Target, a DUF5348 domain-containing protein from Eubacteriales: MKLGLCAEDAVTHNLTVVWTGLDAGELKEGEQLEIQVAGHWIEVELERDPDGGWSWRDLETGWSLKRTDVAPVSVRKIDA

Starting design, a 77-residue minibinder: PSERERRLEIIEIIANMVLEIDDDEALDLAIEIALELLAYEDEDAAEELREAVARVPRREFKQVVYNILESVLRRYQ

Folding the sequences together gives this model.
């Protein structure tokens, strides 16, 4: 399972991920992945906020975390 | 883009985020990726990073990573 490091690009404001294995990409609205918060992997969906920011919606609880509250953050893909 | 151009782009991405990392595991991951990149682009810088994080307290890791990556970026423009 591939680990990545996610942060907001200061110019574009898109969420950029740098993956182990030296690959990089951008996350899209609605993308599902796991983020690590306080040592725990949480399944989330990336949401675009009405104000133009980003939030992680916890798929188990429906609770949303603003990106600014948890970024930069470790990520990994959900196995298909 | 060439492999070198792509690696320099990734180095720049890490440099731009590293000072904002609050989580120790995310910082360790950033250092791991930085070392992997530097092994391709500037082995002397990779050695400098390894030596620095072995020598300085953890609270300085962010600044050390940032400084080394920015130096590499400046060298290759």
């Amino acid at each position: 399972m591939k680990l990545g490091l996610c942060a907001e690009d200061a110019v574009t404001h898109n969420l950029t991920v740098v993956w182990t294995g030296l690959d990089a990409g951008e996350l899209k609205e609605g993308e599902q992945l796991e983020i690590q918060v306080a040592g725990h992997w949480i399944e989330v969906e990336l949401e675009r906020d009405p104000d133009g920011g980003w939030s992680w919606r916890d798929l188990e609880t429906g609770w949303s975390l603003k990106r600014t509250d948890v970024a930069p953050v470790s990520v990994r893909k959900i196995d298909a | 883009p060439s492999e070198r151009e792509r690696r320099l782009e990734i180095i720049e991405i890490i440099a731009n985020m590293v000072l904002e990392i609050d989580d120790d595991e995310a910082l360790d991951l950033a250092i791991e990726i930085a070392l992997e990149l530097l092994a391709y682009e500037d082995e002397d810088a990779a050695e400098e990073l390894r030596e620095a994080v072995a020598r300085v307290p953890r609270r300085e890791f962010k600044q050390v990573v940032y400084n080394i990556l920015e130096s590499v970026l400046r060298r290759y423009q």

The site spanned target strands bearing L5, V18 and L22, and a loop around P72. Binder helix 1 laid I10, I13, I14 and M17 across it, while R6 formed a salt bridge with target D23. Helix 2 set L29 against target L3, G4 and L5, I33 against target V18, and E36, L37 and Y40 around target L22. All structures were model-generated and all binding effects predicted from them, not measured.

The first variant combined E20M and I21F, which sharply lowered predicted affinity. Both new side chains kept the old contacts, M20 with target P72 and F21 with target L5 and P72, but binder M17 lost its contact with that proline. The phenyl ring may have crowded this corner, though neither substitution was isolated. The starting design remained the incumbent, the best so far.

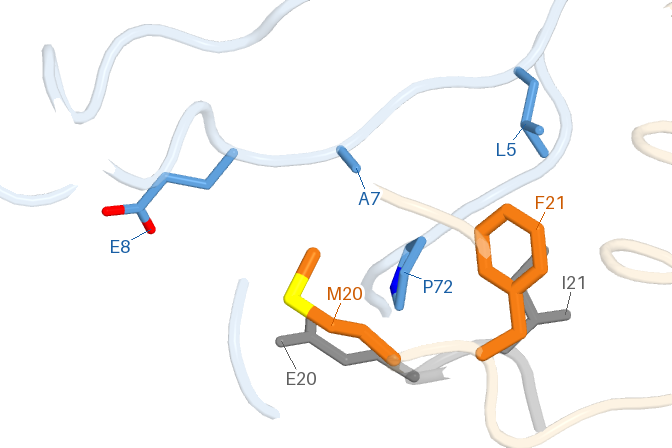
I21F and E20M near target L5 and P72, with old side chains gray, new ones orange and target residues blue. Only one of the repeated predictions is pictured each time, with dashes for its possible hydrogen bonds; the text counts only contacts that most of the models share.

For I10V with E36D, computed binding was weaker than the incumbent's. Binder I10 had reached target V18, L22, D23 and A24, whereas V10 reached only V18. D36 merely grazed target L22, on which E36 had rested. Each substitution removed a carbon, so lost reach was a plausible cause.

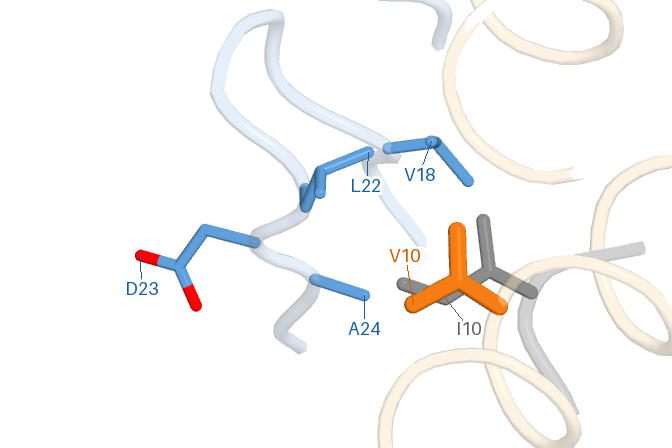
I10V beside target V18, L22, D23 and A24.

The model's output for A26F was severely impaired binding. In helix 2, A26 had lightly brushed target L5, P72 and S74, and with phenylalanine there the binder could not be placed reliably. The space was probably too tight for a ring.

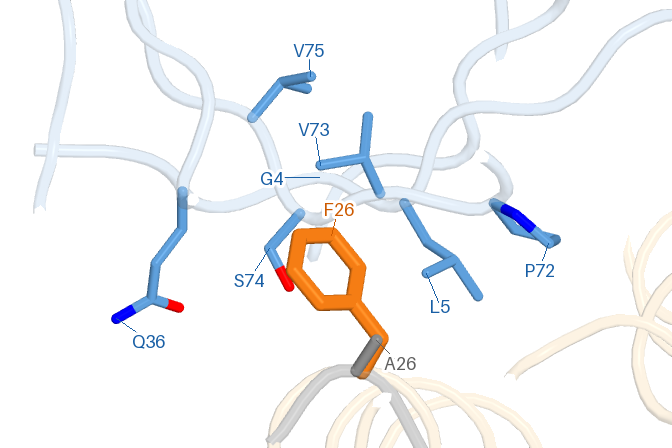
A26F laid onto the earlier design's pose, near target L5, Q36, P72 and S74.

R7Y in the binder strengthened predicted binding. In helix 1, R7 had made no lasting target contact, but Y7 lay against target L22, and binder I33 gained a contact with target W19. The aromatic face likely covered the leucine better than a flexible, charged chain could. This variant became the incumbent.

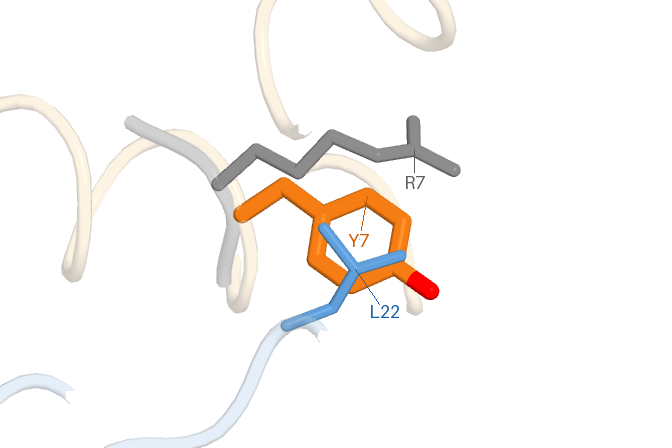
R7Y and target L22.

Introducing Y7M and I21M greatly reduced expected affinity. M7 lost the tyrosine's contact with target L22, while M21, in the binder's loop, added target L5 to the existing P72 contact. Binder I33 also parted from target W19, and binder E36 from target L22. The losses apparently outweighed the gain.

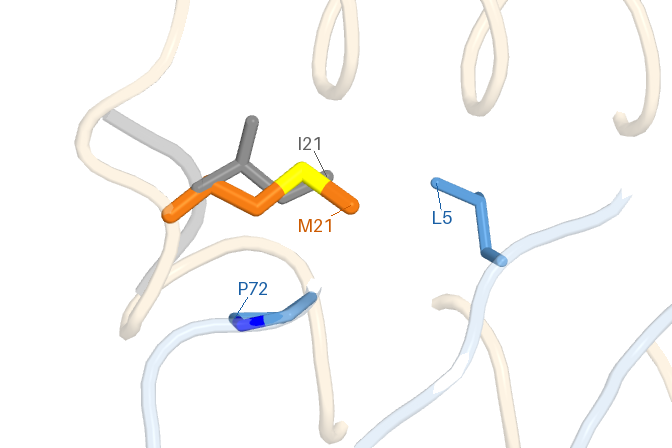
I21M beside target L5 and P72.

With M17D and I21W, modelled binding was far weaker than the incumbent's. M17 had sat on target L5, A7 and P72, and I21 on the same proline, but the variant gave no dependable binding arrangement. Burying a carboxylate on this nonpolar patch, accommodating a bulky indole, or both could have been responsible.

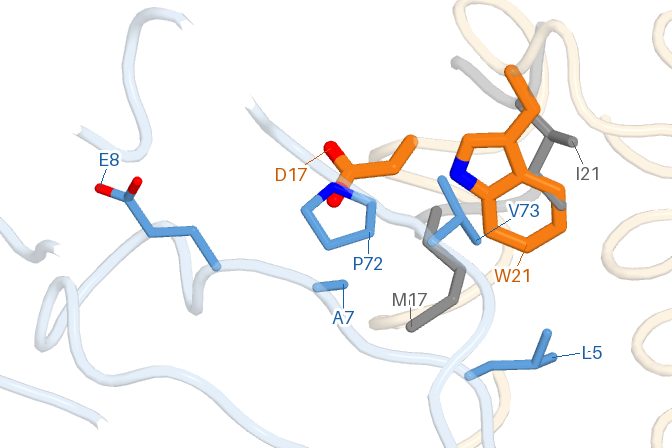
M17D and I21W near target L5, A7 and P72.

The prediction for Y7N with E36I was heavily impaired binding. N7 gave up the contact with target L22. In the incumbent, E36 touched target G21 and L22 and hydrogen-bonded to the G21 backbone; I36, whose side chain cannot hydrogen-bond, kept only L22. Binder R6 lost its salt bridge to target D23 and its hydrogen bond to the target A24 backbone, and binder I10 also left A24. This whole end of the interface seemed to loosen.

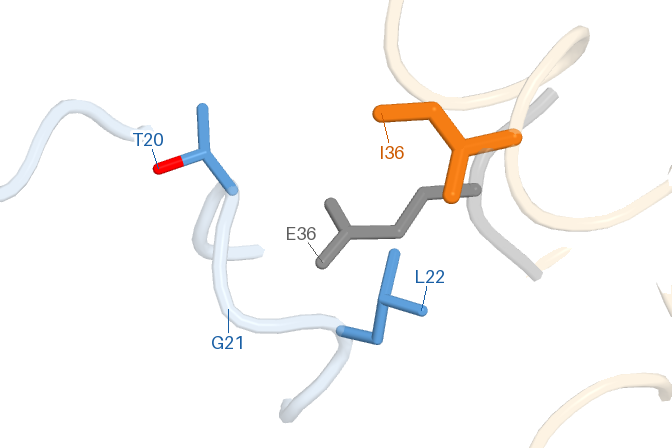
E36I beside target T20, G21 and L22.

Y7M alone weakened computed binding. Methionine only skimmed target L22, and binder I33 lost target W19, suggesting that a flexible nonpolar chain could not replace the ring. The decline was smaller than with Y7M and I21M together, implying that I21M had carried its own cost there.

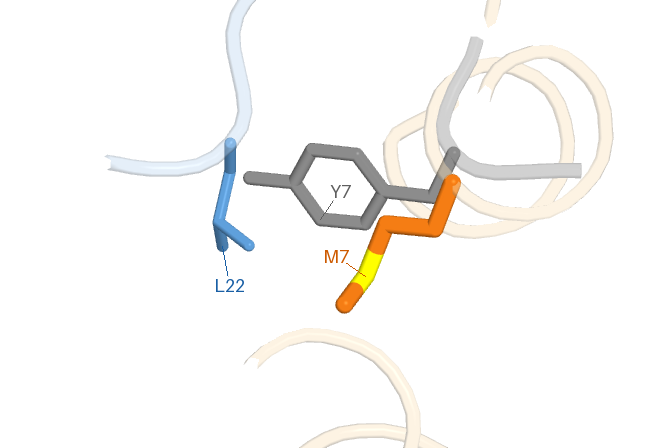
Y7M and target L22.

Together, I10N and E36Q lowered predicted affinity steeply. N10 retained target V18 but not D23 or A24. Q36 kept the hydrogen bond to target G21 but no longer nestled against G21 and L22. Binder R6 lost its links to target D23 and A24, and binder I33 left target W19. Preserving the backbone hydrogen bond was evidently not enough, perhaps because a polar amide at position 10 suited target V18 poorly.

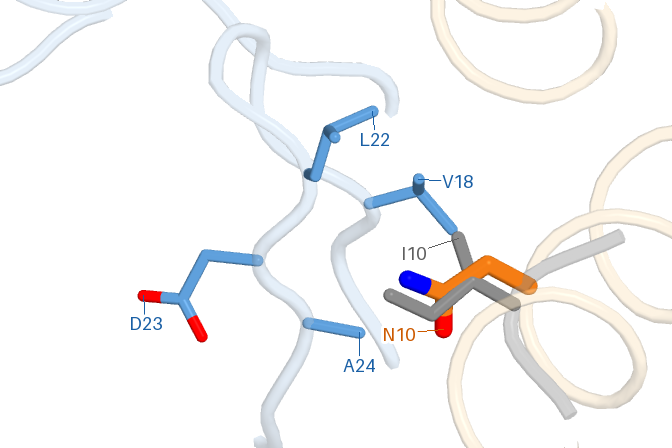
I10N beside target V18, L22, D23 and A24.

For E36T alone, expected binding was much weaker than the incumbent's. Threonine still met target L22 but lost G21, hydrogen bond included. Binder R6 again let go of target D23 and A24, as did binder I33 of target W19. Glutamate's length and hydrogen-bonding tip probably helped seat both helices.

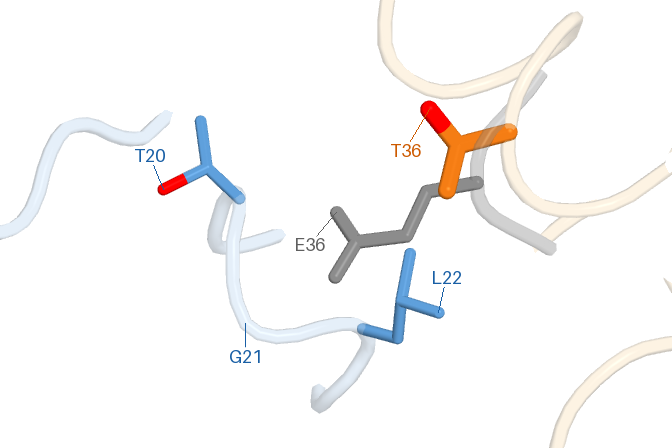
E36T near target T20, G21 and L22.

The model returned essentially unaltered binding for I13M with E20I. M13 kept target V18 and exchanged target T16 for A24, while I20 touched target V70 as well as P72. Binder D22 and E25 gained contacts with target A71 and Q36, respectively, but binder R6, Y7 and I33 lost theirs with target D23, L22 and W19. Gains and losses appeared to cancel, and the incumbent stayed.

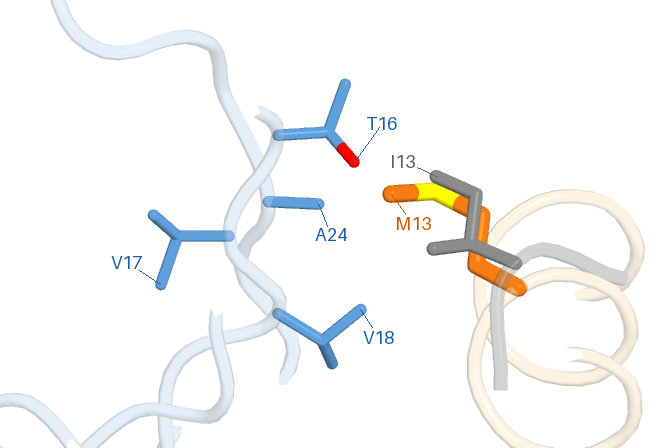
I13M beside target T16, V18 and A24.

R6G in the binder weakened predicted binding. Removing the side chain eliminated the salt bridge to target D23 and the hydrogen bond to the target A24 backbone, and binder I33 lost target W19. The missing polar anchor was the likely cause, although glycine also tends to destabilize helices.

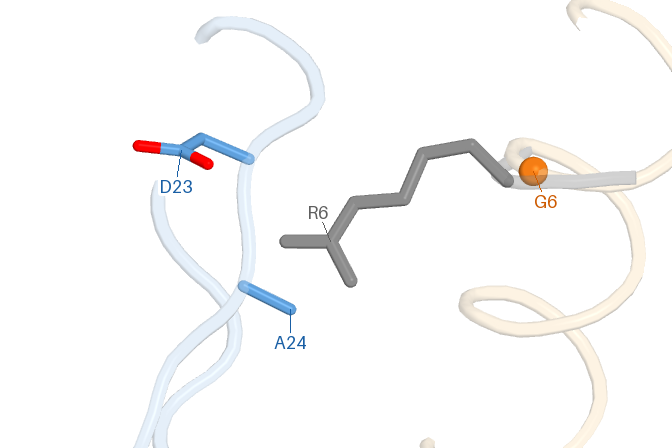
R6G near target D23 and A24.

Pairing I10M with I13M raised computed affinity. M10 added target L22 to the V18, D23 and A24 contacts made by isoleucine, and M13 shifted from target T16 to A24 while retaining V18. Binder E25 settled against target Q36, though binder I33 lost target W19. Long, unbranched side chains may have followed the strand surface better, but neither substitution could be credited alone. Both joined R7Y in the new incumbent.

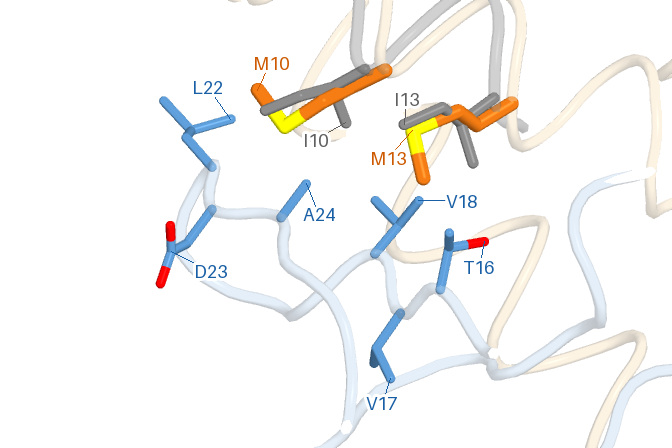
I10M and I13M with target T16, V18, L22, D23 and A24.

With A26T and I33L, modelled binding was about level with the incumbent's. T26 touched target V73 and hydrogen-bonded to target S74, which alanine had only brushed. L33 added target L5 to the existing V18 and T20 contacts. The contacts did not explain why no benefit followed, and neither substitution was kept.

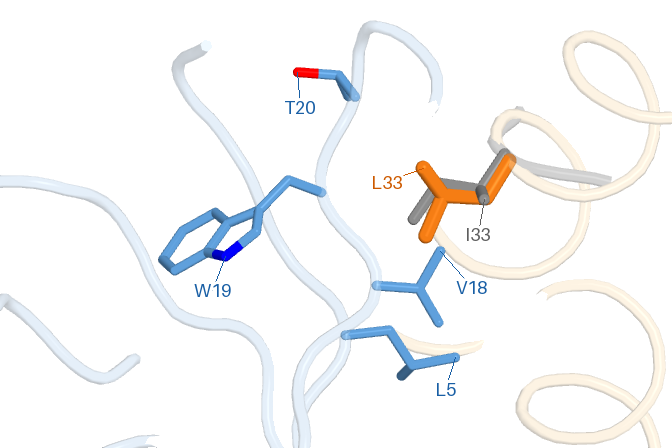
I33L beside target L5, V18 and T20.

The output for A30F with E36N was greatly impaired predicted binding. A30 had been just within reach of target L5, and E36 had engaged target G21 and L22, but the variant could not be positioned with confidence. Crowding by the ring and asparagine's shorter reach were both possible causes.

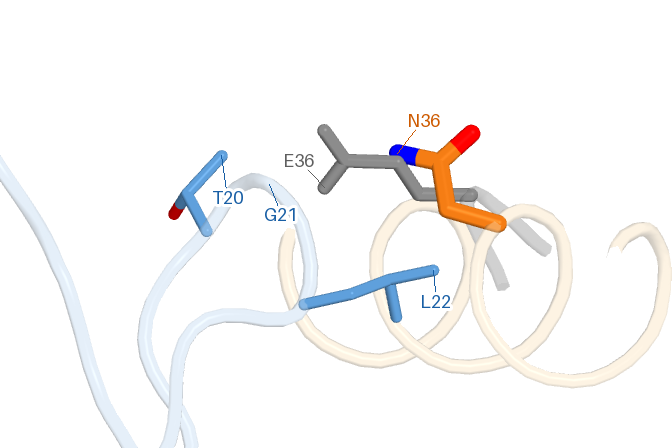
E36N near target T20, G21 and L22.

E20R left expected binding roughly as it was. Arginine preserved the contact with target P72 and added a hydrogen bond to the target V70 backbone. Such a bond may gain little where water competes for it. The substitution was not carried forward.

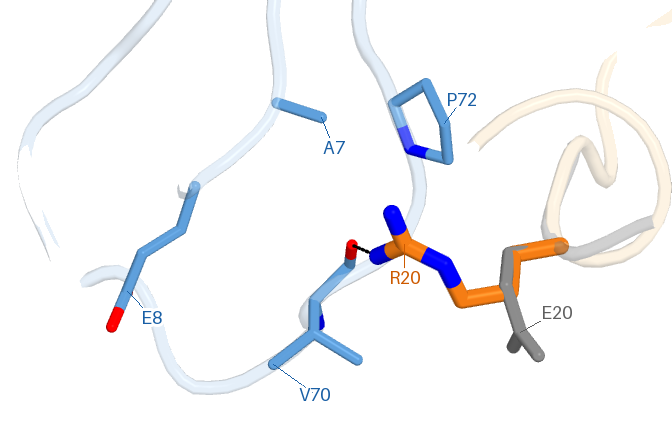
E20R beside target E8, V70 and P72.

Combining M17V and E25Q cut predicted affinity sharply. V17 touched only target V73, abandoning L5, A7 and P72, while Q25 hydrogen-bonded to target Q36 instead of resting against it. Binder M13 slid from target A24 to T16, binder I14 and E20 lost target V18 and P72, respectively, and binder L29 gained target L5. Valine may have been too short to hold helix 1 in place, though its effect was not separated from that of E25Q.

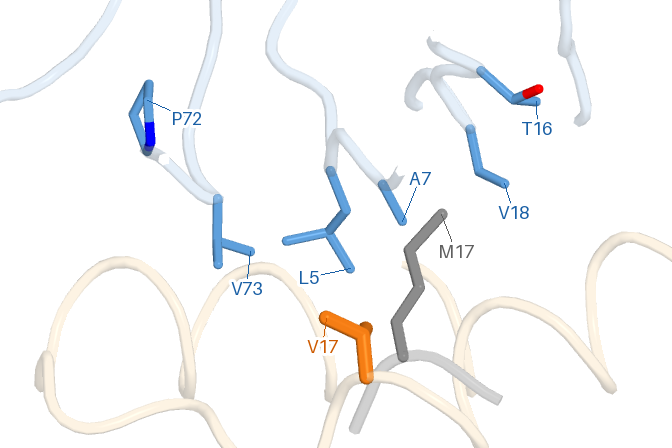
M17V near target L5, A7, P72 and V73.

The best design overall carried R7Y, I10M and I13M: PSERERYLEMIEMIANMVLEIDDDEALDLAIEIALELLAYEDEDAAEELREAVARVPRREFKQVVYNILESVLRRYQ

It was predicted to bind far better than the starting design, with a confidently modelled interface.

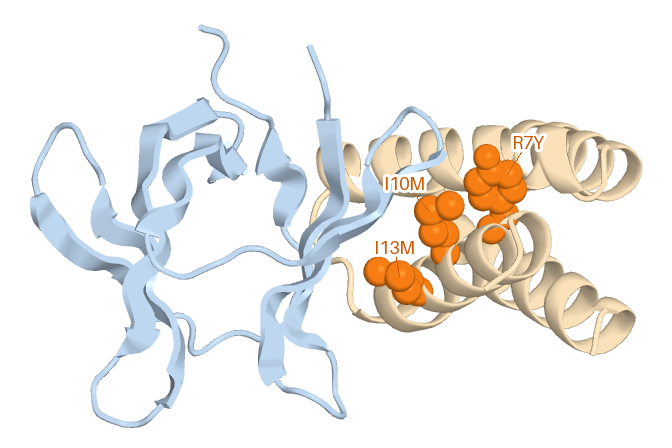
The final complex, with the target pale blue, the binder pale orange and the R7Y, I10M and I13M side chains as orange spheres.

The predictions favored a binder that covered the target's nonpolar strand surface with side chains of sufficient reach: tyrosine at position 7 against target L22, methionines at 10 and 13 together over target V18 and A24, and methionine at 17 across target L5, A7 and P72. Binder I14, L29, L37 and Y40 added to this cover but were never varied. The favored polar anchors were binder R6, paired with target D23, and binder E36, reaching the target G21 backbone. Binder position 20 tolerated a charge reversal, and T26 with L33 was accepted without clear gain.

The predictions disfavored a bulky ring at binder position 26 and the tested replacements of R6, Y7 and E36. On the less certain evidence of paired substitutions, they also argued against short or polar side chains at binder positions 10 and 17, a ring at 30, and longer or bulkier replacements for I21.